The target is a bacterial tRNA (guanine-N(1)-)-methyltransferase C-terminal domain-containing protein.

Target sequence: MTDFRLYLAVVHHPVYNKYHEIVTTSIVIHDIHDITRAGKTYGAKAMYEVEPLPQEQQIALRIAHFWNEGFGLQYNPNRAESLSLLRVVSHFEEAVAEIQHAEGEKPVLVATSARTFANSIGYMAIGEKIRSADHPYLLVFGTGFGLADEIMAQMDYVLEPIWGPTEFNHLSVRSAAAIILDRLLGRS

Starting minibinder: MSEEEKEELFEVHLEAFESFQEKMFDDEFIKETPKALGFKNEDEAEALFAKIYLKFAQALLAIDKL

Predicted complex (target, then binder):
């Protein structure tokens, strides 16, 4: 199924640090590469880095320029193709507004979390909703020690935590994104 | 510098920058570096790494102005 409308967001602010204080995290360059590759593989239309710090935005966009239009395109055109998904915005609401403008309706907002919430939902149910193509979807990934409550309060659904067979649960964002995308949209 | 020379220099520094960023998020590296370099604690080491990161990012962006 290739007619669904899927978007990804990686949120750097507002998120929590280990002291449960609201902070801004840096954009992780390997997350850009790996999440856009996963996004391209699973049919995402864009991946938003939500980052208010101007220097972080400049670095991300300069790296994308190198691969999309600079000498990097000559070395690895597949990386240029996946990096074309990258969007950089200062605030989460800008990503939502941009999708609404492109798609004609506000996306359904789905967060990931290490915690279970009252509106927690299973992966099969969300995968079926996405594949129905009735609405655009935005998958929202937190960095640091998780999305701040003001972002979580906006979510329509919250995915169940990723559980392996052990109690260790400390996946990097790029690993969590790949696993979640495969659970939602993988061929089998 | 020529445009080609700037892009080659950017690529070299980009590889170093990516490697440094990986080490900043490596818990074992962060914990071992304070002991090896004589820092008092992880917070002091993290402050130094944040300063180095800032200088590295500034240098990377400055290549276009050479």
């Amino acid at each position: 199924m290739t007619d669904f409308r899927l978007y990804l967001a990686v949120v750097h602010h507002p998120v929590y640090n280990k002291y449960h204080e609201i902070v801004t995290t840096s954009i992780v360059i390997h997350d850009i590469h790996d999440i856009t590759r996963a996004g391209k593989t699973y049919g995402a239309k864009a991946m938003y880095e939500v980052e208010p710090l101007p220097q972080e935005q400049q670095i991300a966009l300069r790296i994308a320029h190198f691969w999309n239009e600079g000498f990097g395109l000559q070395y690895n055109p597949n990386r240029a193709e996946s990096l074309s998904l990258l969007r950089v915005v200062s605030h989460f609401e800008e990503a939502v507004a941009e999708i609404q403008h492109a798609e004609g309706e506000k996306p359904v907002l789905v967060a990931t979390s290490a915690r279970t919430f009252a509106n927690s939902i299973g992966y099969m149910a969300i995968g079926e909703k996405i594949r129905s193509a009735d609405h655009p979807y935005l998958l929202v990934f937190g960095t640091g020690f998780g999305l701040a409550d003001e972002i979580m309060a906006q979510m329509d659904y919250v995915l169940e935590p990723i559980w392996g067979p052990t109690e260790f649960n400390h996946l990097s964002v790029r690993s969590a994104a790949a696993i979640i995308l495969d659970r939602l949209l993988g061929r089998s | 510098m020529s445009e080609e020379e700037k892009e080659e220099l950017f690529e070299v520094h980009l590889e170093a920058f990516e490697s440094f960023q990986e080490k900043m998020f490596d818990d074992e590296f962060i914990k071992e570096t304070p002991k090896a370099l004589g820092f008092k604690n992880e917070d002091e080491a993290e402050a130094l790494f944040a300063k180095i990161y800032l200088k590295f990012a500034q240098a990377l962006l400055a290549i276009d102005k050479l």

Every structure and binding outcome described here is computed rather than measured.

## Mutant 1: E11Y

The binder's Glu11, on helix 1, rests against the target's Phe66. With E11Y, predicted affinity comes out ahead of the starting design's. Tyr11 keeps that contact and also reaches the target's Trp67 and Tyr75, an aromatic patch that probably suits a ring better than a carboxylate. This mutant becomes the working design.

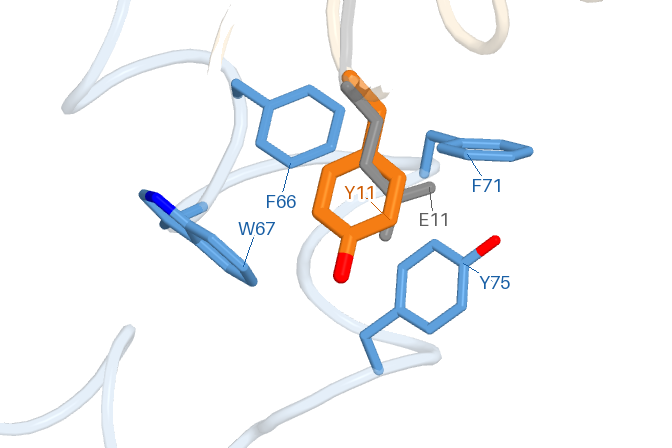
E11Y beside the target's Phe66, Trp67, Phe71 and Tyr75, with the old side chain gray, the new one orange and target residues blue. Each close-up shows one of several predicted models, with close polar atoms joined by dashes; the description keeps to bonds found in a majority of the models.

## Mutant 2: Q21V

Consider Q21V, which replaces a helix 1 glutamine that hydrogen-bonds to the target's backbone at Ile27 and Ile29 and touches Val28. Predicted affinity falls far below the working design's, and no reliable binding pose emerges. Valine's side chain cannot form those hydrogen bonds, which is the likely reason.

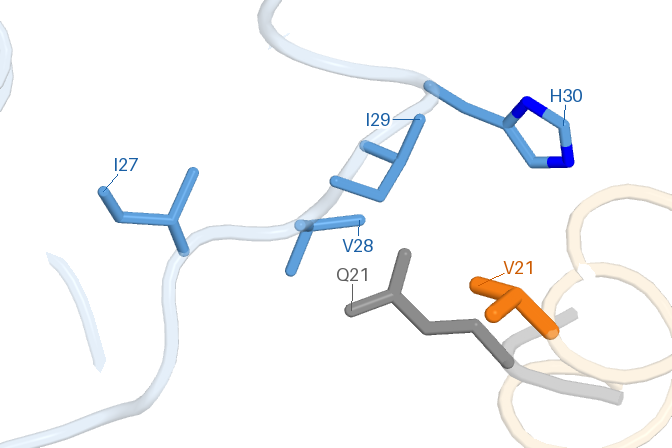
Q21V near the target's Ile27, Val28, Ile29 and His30.

## Mutant 3: F10Y

F10Y adds a hydroxyl to the helix 1 ring that lies against the target's Arg62 and Phe66. In the prediction, this looks like a far worse binder than the working design. Its placement is uncertain, but the site may lack room or a hydrogen-bonding partner for the hydroxyl.

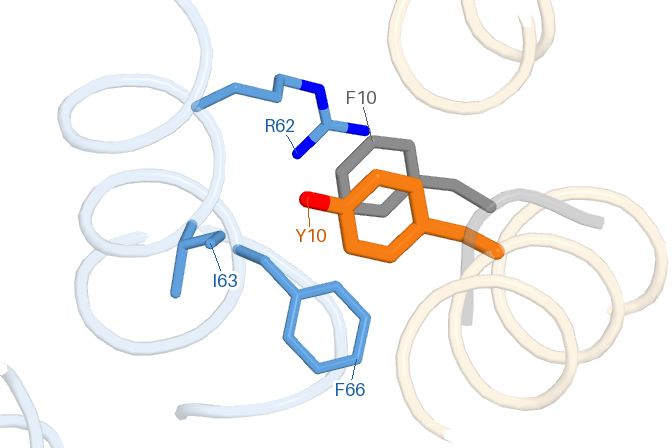
F10Y with the target's Arg62, Ile63 and Phe66.

## Mutant 4: Q21L

Q21L puts leucine in place of the glutamine that bonds to the target's Ile27 and Ile29 backbone. The edit sharply decreases predicted affinity and leaves no trustworthy pose. Leucine is closer to glutamine in size than valine is, which suggests that the missing amide is the problem in both mutants.

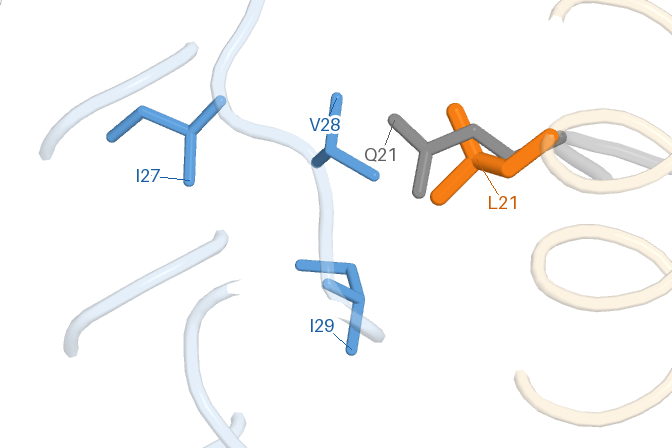
Q21L laid onto the earlier design's pose, beside the target's Ile27, Val28 and Ile29.

## Mutant 5: F25G

F25G removes the helix 1 ring that leans on the target's Val28. Set against the working design, computed affinity comes out about even. Gly25 makes no lasting contact. Elsewhere, the binder's Phe17 gains the target's Ile29, while hydrogen bonds to the target's Gln55 disappear. The ring seems dispensable here, though the working design retains it.

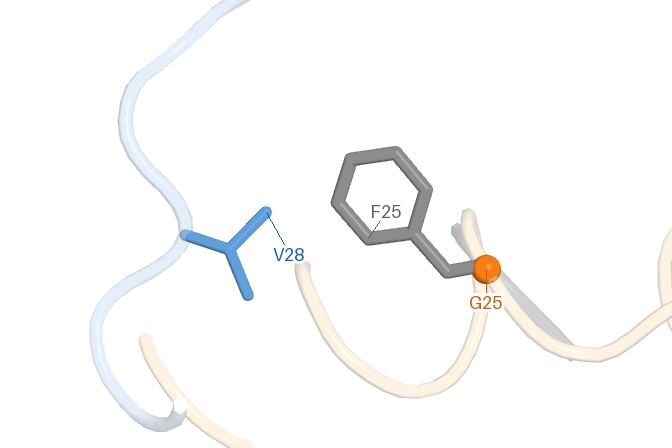
F25G next to the target's Val28.

## Mutant 6: F17P

Take F17P, at a helix 1 position that touches the target's Ile59 in the working design. Predicted affinity is greatly lowered, and the binder cannot be placed with confidence. Proline lacks the backbone NH that a helix relies on, so it probably distorts helix 1 as well as removing a hydrophobic contact.

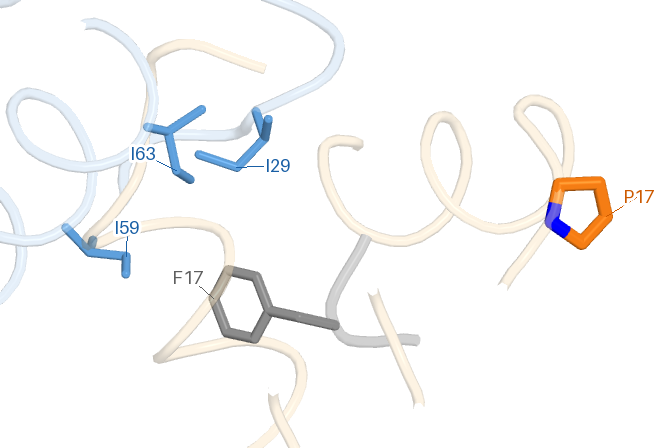
F17P laid onto the earlier design's pose, with the target's Ile29, Ile59 and Ile63.

## Mutant 7: Y53H + Q58L

On binder helix 3, Tyr53 contacts the target's Ser26 and hydrogen-bonds to its Glu56, while the binder's Gln58 hydrogen-bonds to the target's Gln55. As modelled, Y53H + Q58L looks like neither a better nor a worse binder than the working design, and it is set aside.

Both new residues only graze those partners. The binder's Phe17 and Leu54 now pack against the target's Ile29 and Gln55, respectively, which may offset the losses.

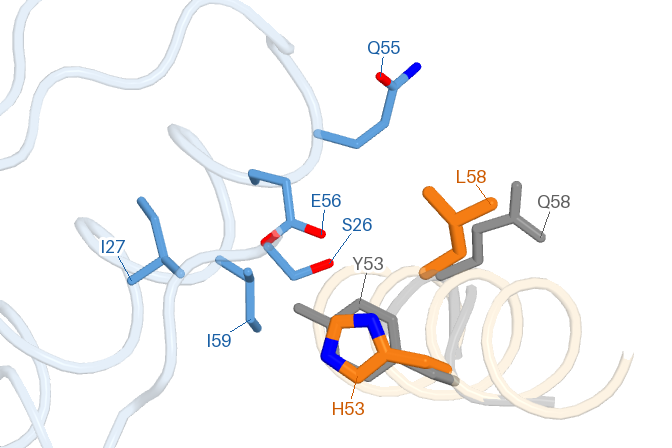
Y53H + Q58L with the target's Ser26, Gln55, Glu56 and Ile59.

## Mutant 8: L54M

The binder's Leu54, on helix 3, makes a backbone hydrogen bond to the target's Gln55. L54M does not appreciably alter predicted affinity, so leucine stays. Met54 merely brushes Gln55, which suggests that the bond contributes little.

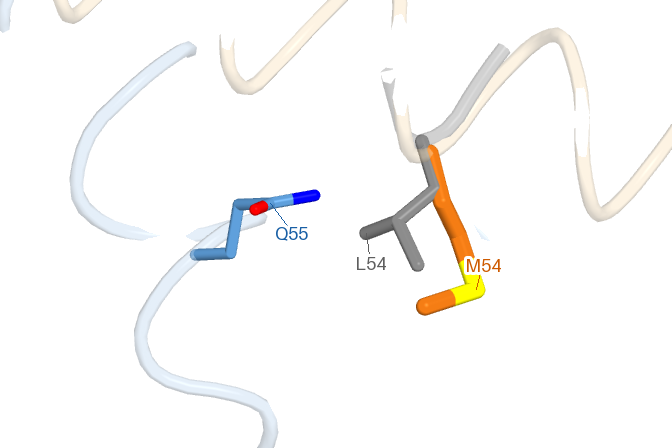
L54M beside the target's Gln55.

## Mutant 9: F10Q

F10Q trades the ring lying on the target's Arg62 and Phe66 for a flexible amide. Predicted affinity comes out far behind the working design's, with no dependable pose. As with tyrosine, polarity seems unwelcome here, and glutamine also gives up the flat packing surface.

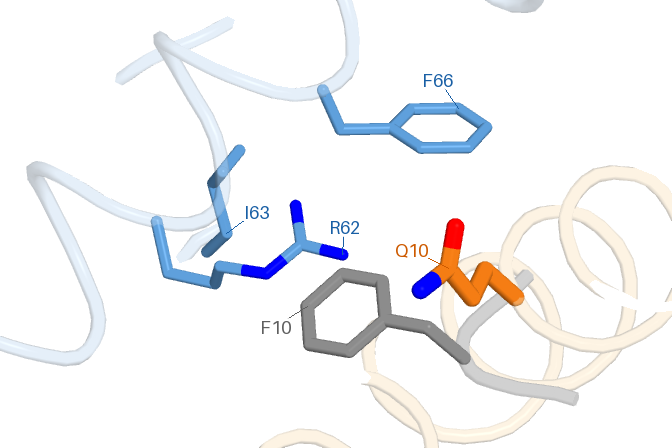
F10Q near the target's Arg62, Ile63 and Phe66.

## Mutant 10: Y53N

Consider Y53N, which shortens the side chain that meets the target's Ser26 and hydrogen-bonds to its Glu56. Relative to the working design, predicted affinity is raised, and the edit is carried forward.

Asn53 hardly reaches either residue, so its own contacts don't explain the gain. Removing the bulky ring may let the binder settle differently: its Phe17 and Gln21 now pack against the target's Ile29, and its Asp43 against the target's Tyr19.

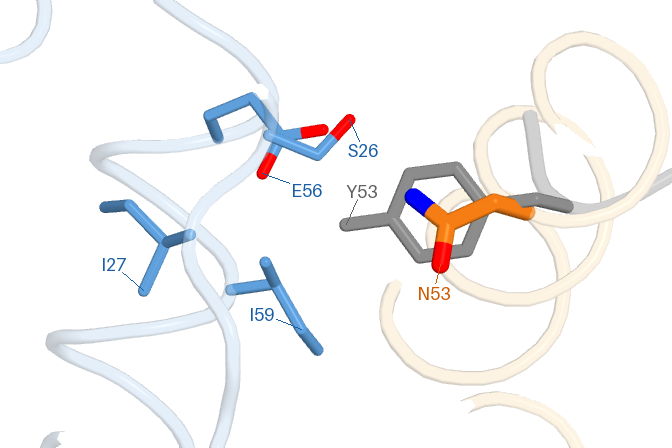
Y53N with the target's Ser26, Ile27, Glu56 and Ile59.

## Mutant 11: F10E

F10E puts a negative charge where the binder's ring meets the target's Arg62 and Phe66. The modelled mutant looks like a much worse binder than the working design and has no convincing pose. A salt bridge to Arg62 might seem attractive, but tyrosine, glutamine and glutamate all point to a need for nonpolar packing here.

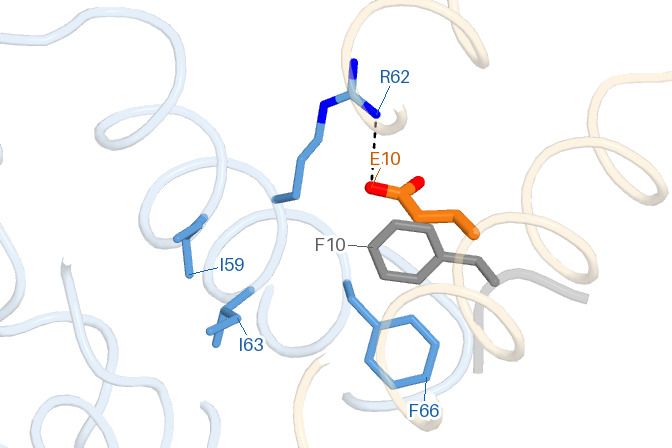
F10E among the target's Ile59, Arg62, Ile63 and Phe66.

## Mutant 12: A57I

The binder's Ala57, on helix 3, touches the target's Ile59. A57I increases predicted affinity and joins the working design. Ile57 extends to the target's Gln55 and Glu56 while keeping Ile59, which the binder's Phe10 now touches too. The larger hydrophobic side chain probably fills space that alanine leaves open.

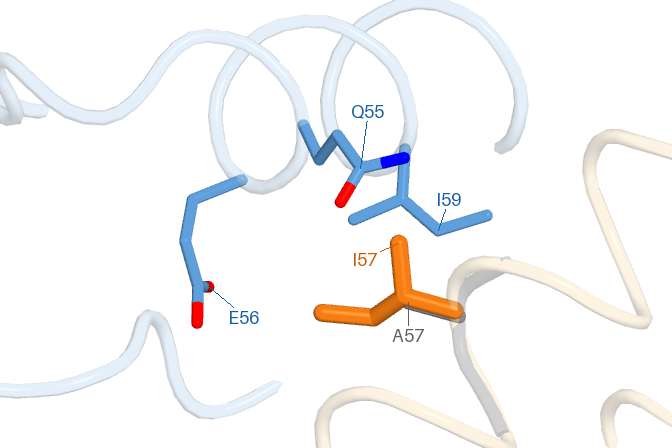
A57I beside the target's Gln55, Glu56 and Ile59.

## Mutant 13: F25W + I57R

F25W + I57R enlarges the ring on the target's Val28 and replaces the isoleucine against the target's Gln55, Glu56 and Ile59. Computed affinity trails the working design's by a wide margin, and the pose is unresolved. Arginine may bury a charge, or tryptophan may crowd the interface, but the pair doesn't separate these possibilities.

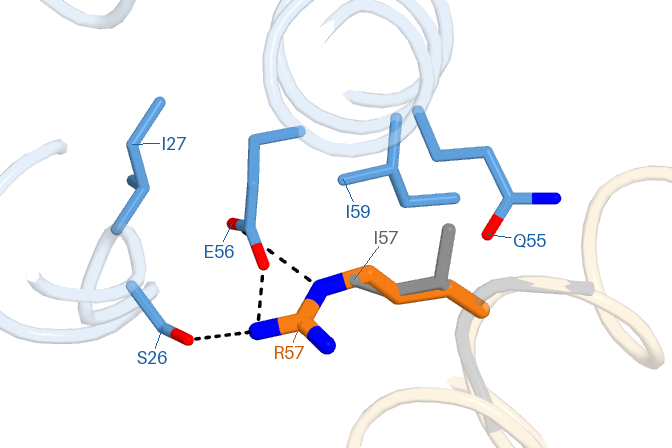
The I57R edit with the target's Ser26, Ile27, Gln55, Glu56 and Ile59.

## Mutant 14: E42Q

Take E42Q, which neutralizes a helix 3 glutamate that forms a salt bridge with the target's Lys18. Predicted affinity is essentially neither raised nor lowered, and the working design stands. Gln42 scarcely contacts the lysine. The salt bridge may be worth little because water competes for both charges.

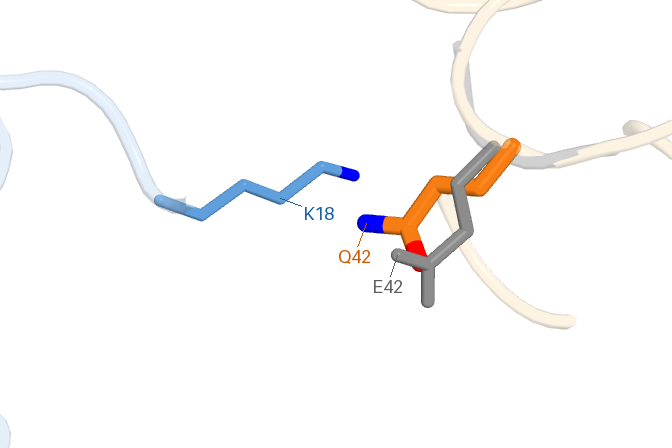
E42Q next to the target's Lys18.

## Mutant 15: E7F + F17M

On binder helix 1, Glu7 forms a salt bridge with the target's Arg62 and touches its Phe66 and Phe71, while Phe17 rests on the target's Ile29. In the prediction, E7F + F17M looks like a worse binder than the working design.

Phe7 contacts the target's Phe66, Phe71 and Gly72 but gives up the salt bridge, and Met17 keeps the Ile29 contact. The lost charge pair is a plausible cause, although neither edit is tested alone.

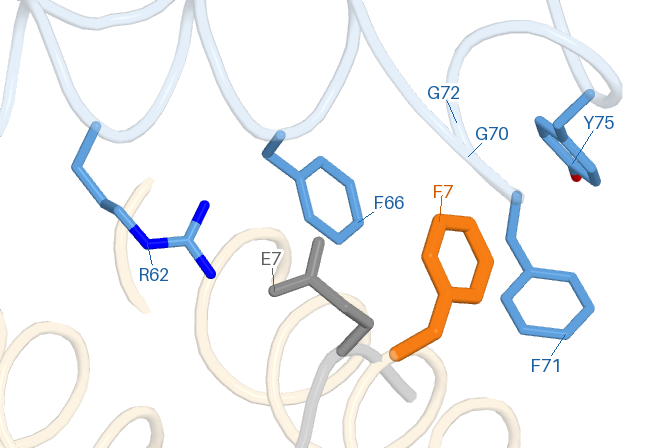
The E7F edit near the target's Arg62, Phe66, Phe71 and Gly72.

## Mutant 16: P34V + L60G

The binder's Pro34, on helix 2, has no consistent target contact, and its Leu60, on helix 3, sits against the target's Ile59. P34V + L60G increases predicted affinity, and both edits enter the working design.

Val34 still makes no steady contact, and Gly60 only skims Ile59. However, the binder's Phe10 gains the target's Ile63, and its Leu14 gains the target's Ile29 and Trp67, while its Glu42 loses the salt bridge. Replacing proline may ease helix 2, or removing leucine may let helix 1 sit closer, so neither edit can take sole credit.

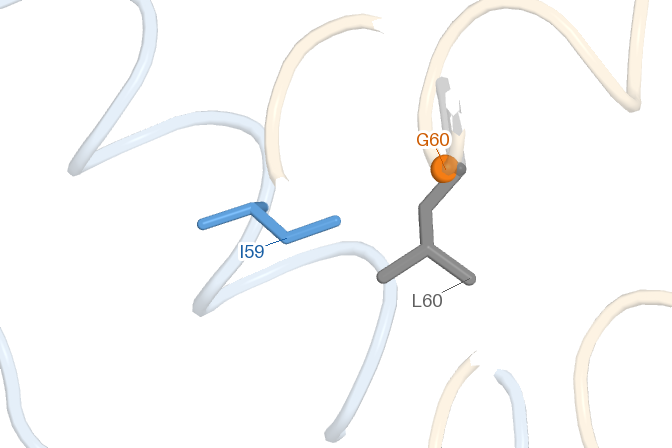
The L60G edit beside the target's Ile59.

## Mutant 17: L54N

L54N makes a polar residue of the binder's Leu54, which by now only grazes the target's Gln55. Predicted affinity comes out roughly level with the working design's, and the edit is not kept. Asn54 lightly touches the target's Glu56, and the binder's Gln58 loses its hydrogen bond to Gln55. Like L54M, this suggests a tolerant, peripheral position.

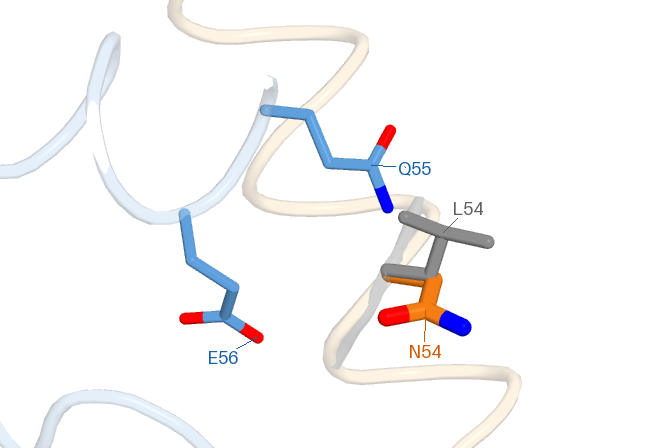
L54N with the target's Gln55 and Glu56.

## Mutant 18: L14F + F17E

Consider L14F + F17E on helix 1, where Leu14 nestles among the target's Ile29, Ile63 and Trp67, and Phe17 shares Ile29. Predicted affinity drops far below the working design's, with no credible pose. Phenylalanine could overfill a snug site, and glutamate brings charge to a hydrophobic surface. Either or both may be responsible.

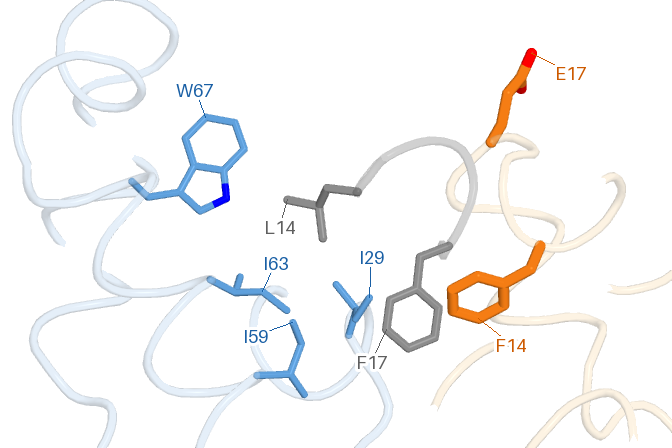
L14F + F17E laid onto the earlier design's pose, with the target's Ile29, Ile59, Ile63 and Trp67.

## What this target wants

The best design overall carries E11Y + P34V + Y53N + A57I + L60G and is predicted to bind far better than the start, with a confidently modelled interface.

Final sequence: MSEEEKEELFYVHLEAFESFQEKMFDDEFIKETVKALGFKNEDEAEALFAKINLKFIQAGLAIDKL

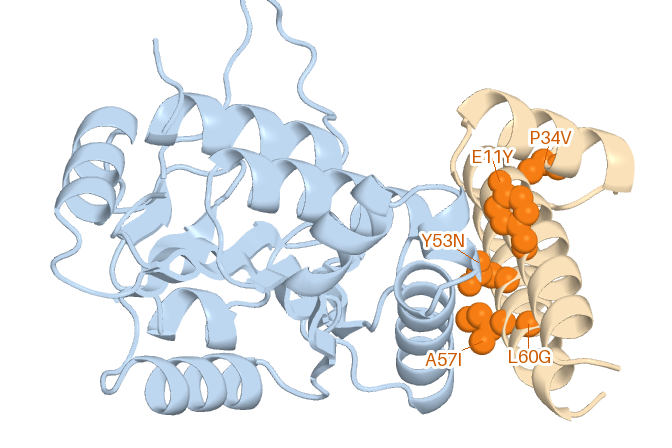
The final complex, with the target pale blue, the binder pale orange and side chains that differ from the start as orange spheres.

The predictions favor a hydrophobic and aromatic face on binder helix 1. Phe10, Leu14 and Phe17 together cover the target's Ile29, Ile59, Ile63 and Phe66, while Tyr11 reaches the target's Trp67 and Tyr75. On helix 3, they prefer isoleucine to alanine at position 57 and asparagine to tyrosine at 53. Valine at 34 and glycine at 60 are favored as a pair.

Among polar contacts, the strongest case is for the binder's Gln21, whose amide bonds to the target's backbone. The binder's Glu7 and Asp64 both pair with the target's Arg62, though neither is tested in isolation. Binder positions 42 and 54 look forgiving, and the ring at 25 appears optional.

The predictions argue against polar replacements for Phe10, aliphatic replacements for Gln21 and proline at 17. With less certainty, because the edits come in pairs, they also discourage charge at binder positions 17 and 57 and extra bulk at 14 and 25.